Substitutions in a minibinder against Regulator of G protein signaling 10

Target, Regulator of G protein signaling 10: MFNRAVSRLSRKRPPSDIHGSDGSPSSSQQNPKSTAKWAASLENLLEDPEGVKRFREFLKKEFSEENVLFWLACEDFKKTQDKKQMQEKAKEIYMTFLSSKASSQVNVEGQSRLNEKILEEPHPLMFQKLQDQIFNLMKYDSYSRFLKSDLFLKHKRTEEEEEDAPDAQTAAKRASRIYNT

Starting binder: SIEEEIREIRELIAEIEAEIEYWDTELKAAERAGASKEYISMLEDILIELWETEFELKEELKELEAQ

Modelled complex:
């Protein structure tokens, strides 16, 4: 379920940056690195399935993974067209994240406006204001720490080493020269 | 009469549903075009108000039909 939601969310909110692998030569013309896109905005991070995977890993260590799970569930909910499925998903989101007895309760205000009647006749934006609260909570808290985390910095360093690896290019050229001579 | 009130509420609901369809189309187009967050939020607020209004009208309609 959540993996499908992540895939749909990545397609629904494309970044302004182009992400494609075009195989550019070793000139200064490069597509933005994944970590550069993730650091540019939380939107970019959440659009990339790899970004979501790593951000969830970080949030698990901080015991706040429910925040991104709630956000993703709301994105999937908005794309649901079948009325019966929408009703089922609305009840699931409420019971999982918003109820006073929720197993993965998120810290939002205004969830009391969601009552039994609206859960029986949901609309696609019924969670939007709550989703925005969680997005901002992550943006100004967890996301800031993620960008400073060993998890993120290690991945960034690895990407920079792969891109700036003159040893890899030089070793390949030297190996080719030795092997072919 | 109650029958006239029911007819008027059904007409209002139909008008609200047409507005919802129009603004939902505008929201989706704005999202595809990469419109600003402020503009997208404005469209979302319009739709939320329309859906809340429709909900209230449908609840009133149920009350009248039960009479």
């Amino acid at each position: 379920m959540f993996n499908r939601a992540v895939s749909r969310l990545s397609r629904k909110r494309p970044p302004s940056d182009i992400h494609g692998s075009d195989g550019s030569p070793s000139s200064s013309q490069q597509n933005p690195k994944s970590t550069a896109k993730w650091a540019a905005s939380l939107e970019n991070l959440l659009e990339d399935p790899e970004g979501v995977k790593r951000f969830r890993e970080f949030l698990k260590k901080e015991f706040s993974e429910e925040n991104v799970l709630f956000w993703l569930a709301c994105e999937d909910f908005k794309k649901t067209q079948d009325k019966k499925q929408m009703q089922e998903k609305a009840k699931e989101i409420y019971m999982t994240f918003l109820s006073s007895k929720a197993s993965s309760q998120v810290n939002v205000e205004g969830q009391s406006r969601l009552n039994e009647k609206i859960l029986e006749e949901p609309h696609p934006l019924m969670f939007q204001k709550l989703q925005d609260q969680i997005f901002n909570l992550m943006k100004y808290d967890s996301y800031s720490r993620f960008l400073k985390s060993d998890l993120f910095l290690k991945h960034k360093r690895t990407e920079e080493e792969e891109e700036d690896a003159p040893d890899a290019q030089t070793a390949a050229k030297r190996a080719s020269r030795i092997y072919n001579t | 009469s109650i029958e006239e009130e029911i007819r008027e509420i059904r007409e209002l609901i139909a008008e609200i549903e047409a507005e919802i369809e129009y603004w939902d189309t505008e929201l989706k187009a704005a999202e595809r075009a990469g419109a600003s967050k402020e503009y997208i939020s404005m469209l979302e607020d319009i739709l939320i108000e329309l859906w809340e209004t429709e909900f209230e009208l449908k609840e009133e309609l149920k009350e009248l039909e039960a009479q």

All structures described here, and every gain, loss or lack of change in binding, are computed rather than measured.

1. The first mutant is E19D+W51Y. Binder E19, in helix 1, has no stable target contact, while W51, in helix 2, rests against target H123, P124 and L125. With both substitutions, predicted affinity rises, and this mutant becomes the parent sequence. Y51 keeps H123 and P124, and D19 grazes target R11. The smaller ring may suit this loop better, though neither substitution is tested alone.

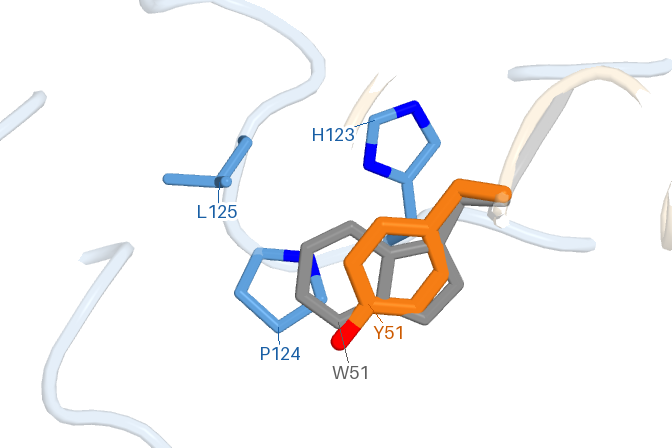
W51Y beside target H123, P124 and L125, with the old side chain gray, the new one orange and target residues blue. Dashes in these pictures mark polar contacts in a single prediction; only those that persist from model to model count as bonds in the text.

2. E54R replaces a helix 2 glutamate that has no lasting target contact. The variant is predicted to gain affinity and becomes the parent sequence. The binder repositions, and R54 brushes target H123. So light a contact explains little, although removing a negative charge may help near a loop that carries target E121.

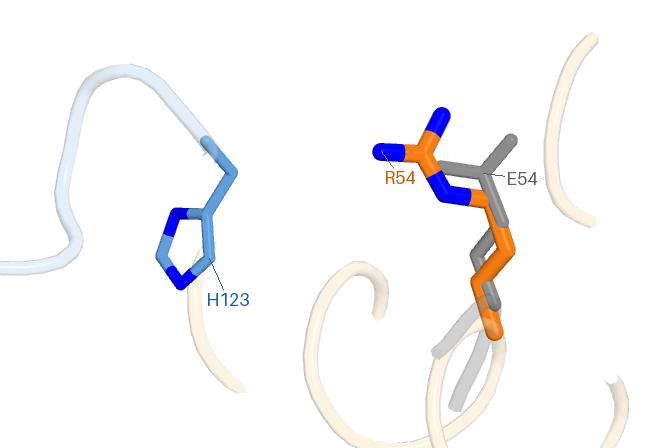
E54R with target H123.

3. K37N+F55S alters two helix 2 residues: K37 forms a salt bridge with target E43, and F55 lies against target K117 and I118. The model expects binding to fall. The binder moves, and neither new residue holds a contact. Loss of the charge pair, the aromatic surface or both may be responsible.

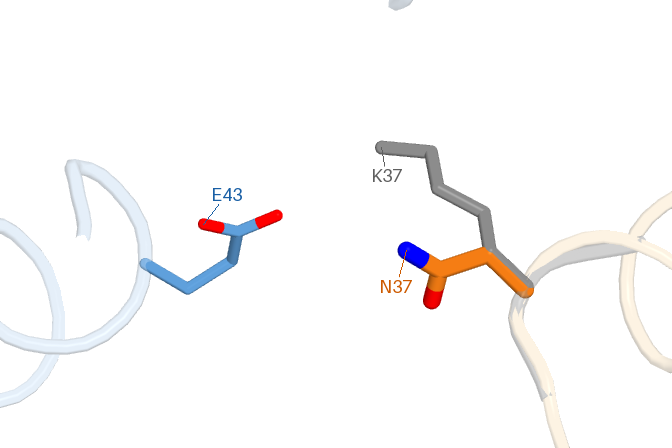
K37N with target E43.

4. K37L+L47E changes the lysine paired with target E43 and a helix 2 leucine that touches target L125. Carrying both, the binder is probably weaker than the parent sequence. L37 has no partner, while E47 still meets L125. The pose changes, separating binder E44 from L125 and binder F55 from I118. A carboxylate is plausibly a poor neighbor for L125, but the lost salt bridge may also count.

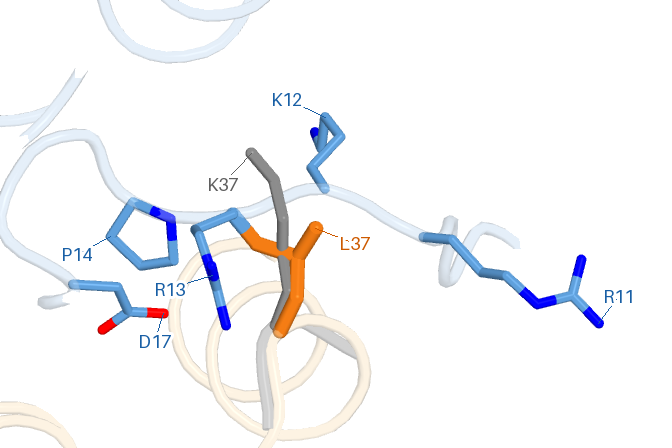
K37L with target R11, K12, R13, P14 and D17.

5. I48V+Y51F trims helix 2 residues that contact target L125 (I48) and H123 and P124 (Y51). Predicted binding after these substitutions is greatly reduced. The binder cannot be placed reliably, so its new contacts are unknown. Only a methyl group and a hydroxyl are removed, which suggests a demanding fit at one or both positions.

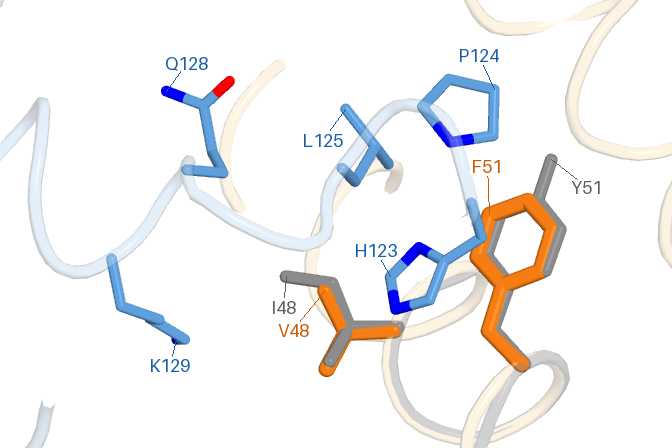
I48V+Y51F overlaid on the parent pose, with target H123, P124, L125, Q128 and K129.

6. D45P+E59D changes two helix 2 residues that form salt bridges, D45 with target K129 and E59 with target K117. With this pair in the binder, predicted affinity falls sharply. D59 keeps its bridge, but P45 makes no stable contact. In the altered pose, binder E44 leaves target L125 and binder W23 meets target R13. Proline, which lacks the backbone NH a helix needs, is the likelier cause.

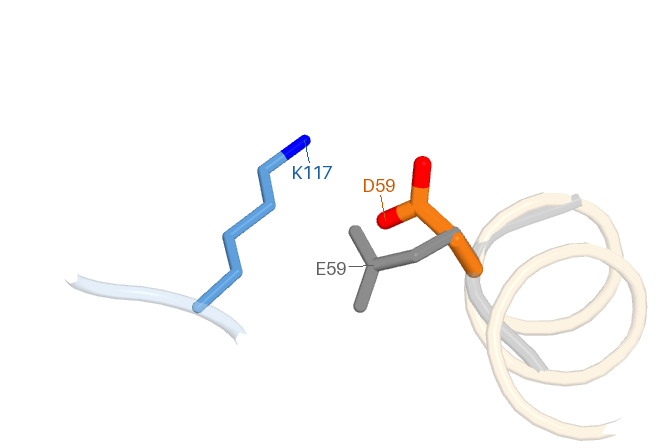
E59D with target K117.

7. E44V+Y51R replaces the tyrosine at target H123 and P124 and a helix 2 glutamate that lies against target L125 and Q128, near the like-charged D132. The variant is expected to lose much of its affinity. No dependable pose emerges. Valine may be too short and unfavorable to the helix, and arginine may substitute poorly for a ring.

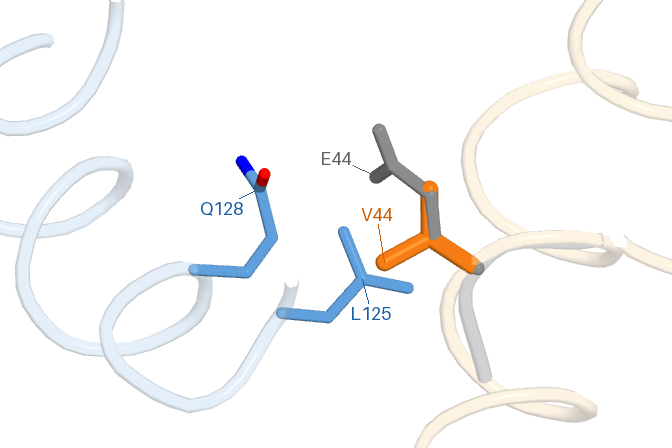
E44V overlaid on the parent pose, with target L125 and Q128.

8. E44H+Y51I alters the same binder positions, which cover target L125 and Q128, and H123 and P124, respectively. The model expects binding to fall steeply. Placement is again uncertain. Isoleucine is nonpolar but has no flat face, so hydrophobicity alone may not suffice at 51, although H44 could equally be at fault.

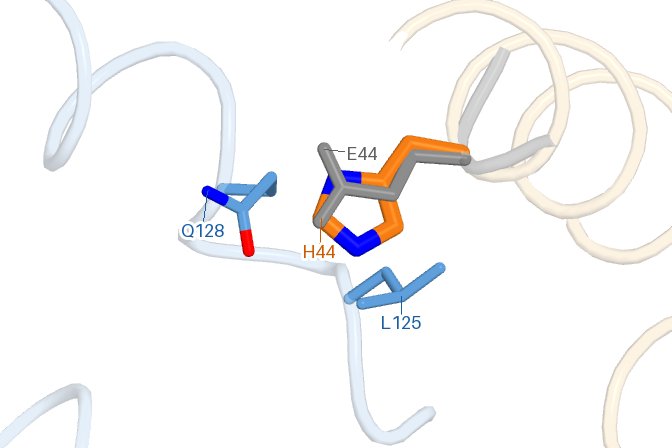
E44H overlaid on the parent pose, with target L125 and Q128.

9. L47N changes only the binder leucine that rests on target L125. Carrying it, the binder is probably far weaker than the parent sequence. N47 scarcely reaches L125, and the binder settles differently, with its E52 bridging to target R113. This single substitution shows that position 47 matters, most likely through hydrophobic contact that a small amide cannot supply.

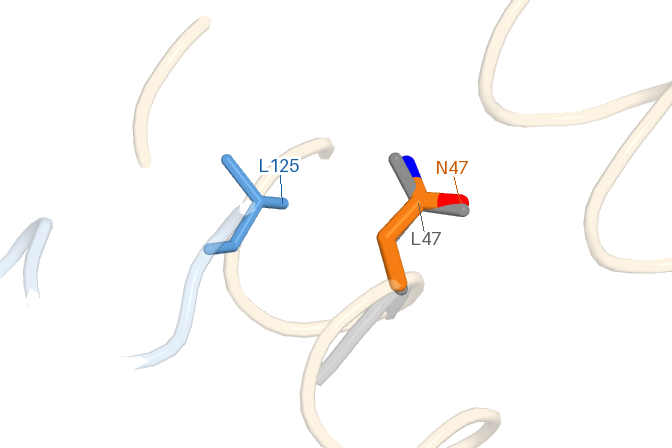
L47N with target L125.

10. E44H+Y51T again replaces the binder glutamate at target L125 and Q128 and the tyrosine at H123 and P124. Predicted binding is greatly reduced. The model finds no trustworthy arrangement. Threonine offers a hydroxyl without the ring or its reach, but H44 is shared with mutant 8 and could account for both results.

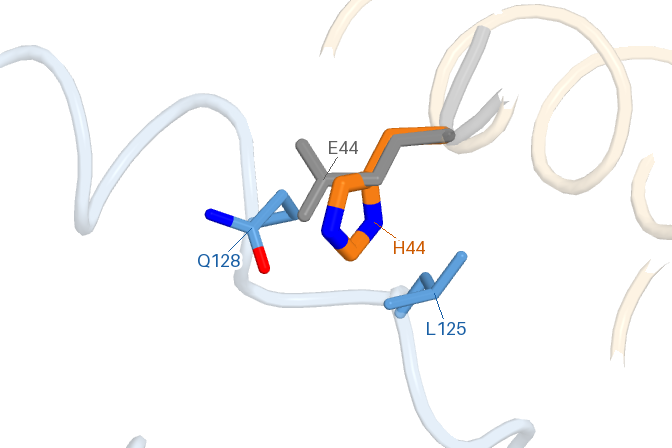
E44H overlaid on the parent pose, with target L125 and Q128.

11. Y51F+K58E removes the hydroxyl from the ring at target H123 and P124 and reverses a helix 2 lysine that pairs with target E121. With both in place, predicted affinity drops sharply. The bound position is unresolved, though E58 would presumably repel E121. Both Y51F mutants fare similarly, hinting at a role for the hydroxyl, but each has a second substitution.

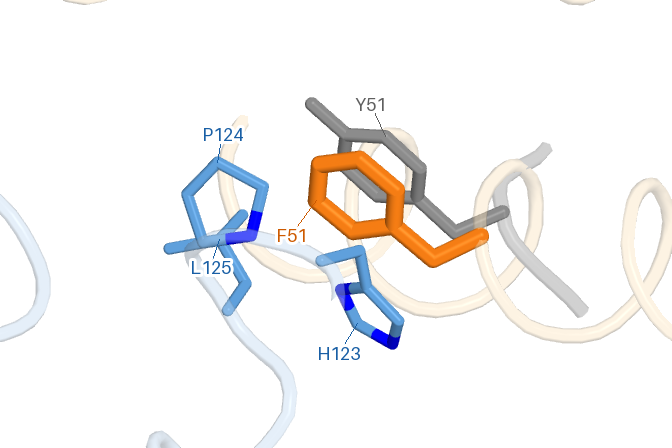
Y51F overlaid on the parent pose, with target H123, P124 and L125.

12. Y39R+E44R replaces a helix 2 tyrosine with no stable target contact and the glutamate that touches target L125 and Q128 near D132. The variant is predicted to gain affinity and becomes the parent sequence. The pose adjusts, with R39 making no lasting contact and R44 retaining L125 and Q128. Arginine plausibly preserves packing while relieving repulsion from D132, although it sits near the positive target K78. A contribution from R39 cannot be excluded.

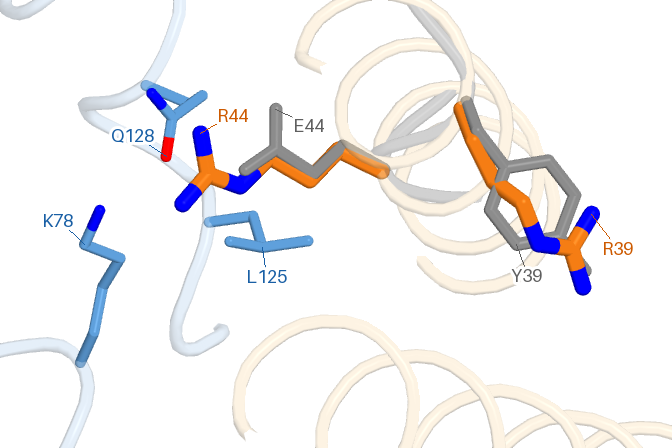
Y39R+E44R with target K78, L125 and Q128.

13. G34Q+R44W changes a binder loop glycine with no target partner and the arginine lying across target L125 and Q128. The model expects binding to fall steeply. Q34 finds no partner, and W44 only skims L125. As the binder moves, its I48 loses L125 and its L12 meets target V6. The bulky indole may disrupt packing, or the loop may need glycine's flexibility.

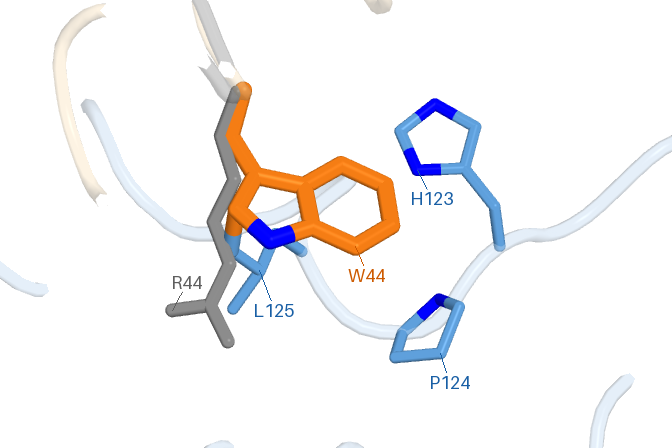
R44W with target H123, P124 and L125.

14. R44N+F55T shortens the binder residues at target L125 and Q128 (R44) and at K117, I118 and E121 (F55). Carrying both, the binder is probably weaker than the parent sequence. N44 retains only Q128, and T55 has no stable contact. Binder K58 and E59 now lean on target E121 and K117, and binder E60 hydrogen-bonds to the backbone of target F2, but these additions apparently do not offset the lost packing.

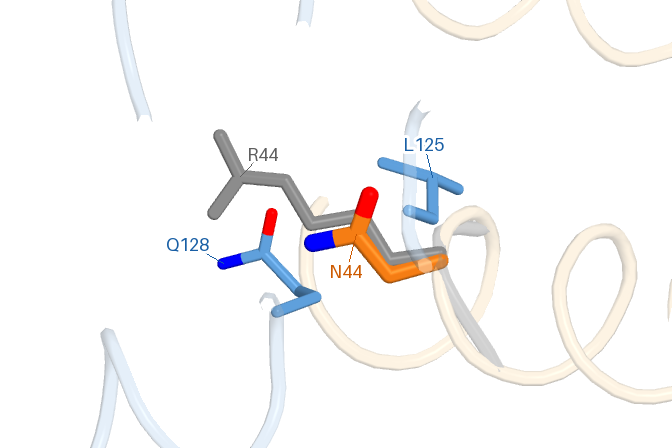
R44N with target L125 and Q128.

15. K37F+K58R replaces binder K37, which now sits near the like-charged target K139, and K58, which pairs with target E121. Binding is tentatively predicted to be unchanged, and the parent sequence is kept. F37 has no partner, and R58 only grazes E121. In the new pose binder K62 bridges to E121, possibly compensating, although binder E59 also approaches that acid.

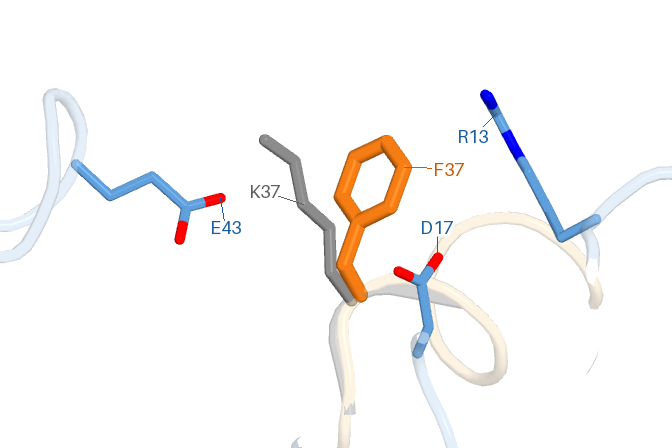
K37F with target R13, D17 and E43.

16. R44V+D45G changes the binder arginine at target L125 and Q128 and its neighbor, which no longer has a stable contact. With these substitutions, predicted affinity falls. The binder repositions, V44 touches only Q128, and G45 has no partner. Valine seems too short to span both target residues, and glycine may loosen the helix.

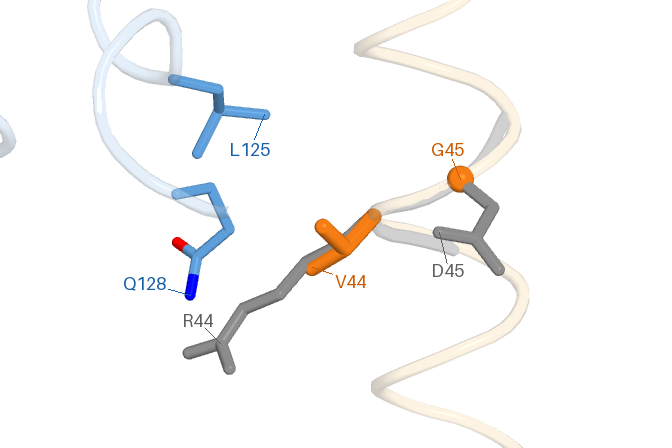
R44V+D45G with target L125 and Q128.

17. K37Y+R44S replaces the binder lysine near target K139 and the arginine at L125 and Q128. The variant is expected to lose affinity. Y37 just reaches target D132, and S44 just reaches L125. The pose moves, bringing binder K62 into a salt bridge with target E121 and binder E59 near the same acid. Since mutant 15 tolerates a ring at 37, the shortened side chain at 44 is the likelier cause.

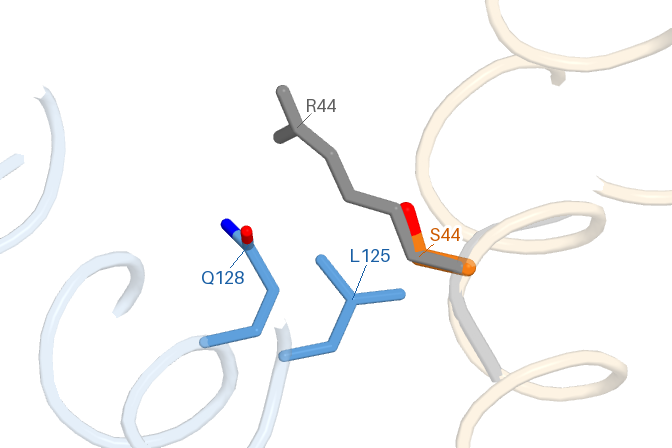
R44S with target L125 and Q128.

18. Y51P+E59Y replaces the binder ring at target H123 and P124 and the glutamate paired with target K117. The model expects a large fall in binding. It gives no reliable pose. Proline removes the ring and probably distorts helix 2, while Y59 cannot form the salt bridge.

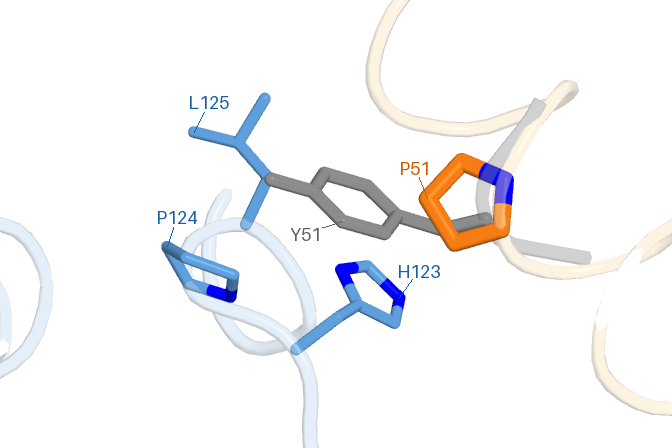
Y51P overlaid on the parent pose, with target H123, P124 and L125.

The best design is mutant 12, which carries E19D+Y39R+E44R+W51Y+E54R. It has a confidently modelled interface and is predicted to bind far better than the starting binder.

Final binder: SIEEEIREIRELIAEIEADIEYWDTELKAAERAGASKERISMLRDILIELYETRFELKEELKELEAQ

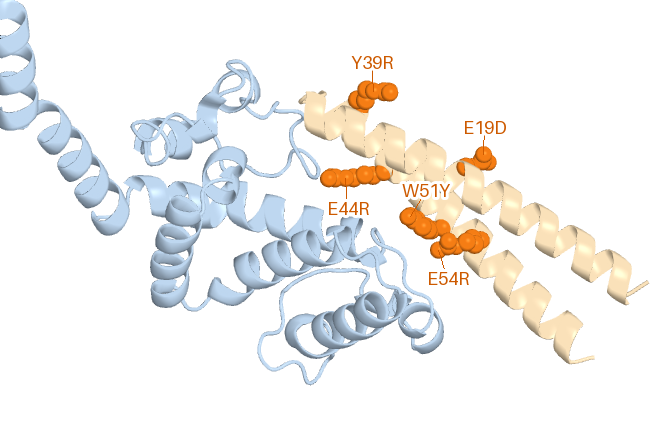
The whole final complex, with the target pale blue, the binder pale orange and side chains that differ from the start as orange spheres.

The predictions favor one face of binder helix 2 laid along target K117 to Q128. At the center, they favor nonpolar L47 and I48 against target L125, tyrosine at 51 against H123 and P124, and a long, flexible side chain at 44, preferably arginine, spanning L125 and Q128. Further along, they favor aromatic F55 over target K117, I118 and E121, with positive K58 and negative E59 complementing E121 and K117. Arginine is preferred to glutamate at 54, and position 37 appears more permissive.

The predictions disfavor polar residues at 47, short or bulky residues at 44, small residues at 55, an acid at 58, further replacement of Y51, and proline or glycine within helix 2. Only E54R and L47N are tested alone, so the other preferences are inferred from paired substitutions.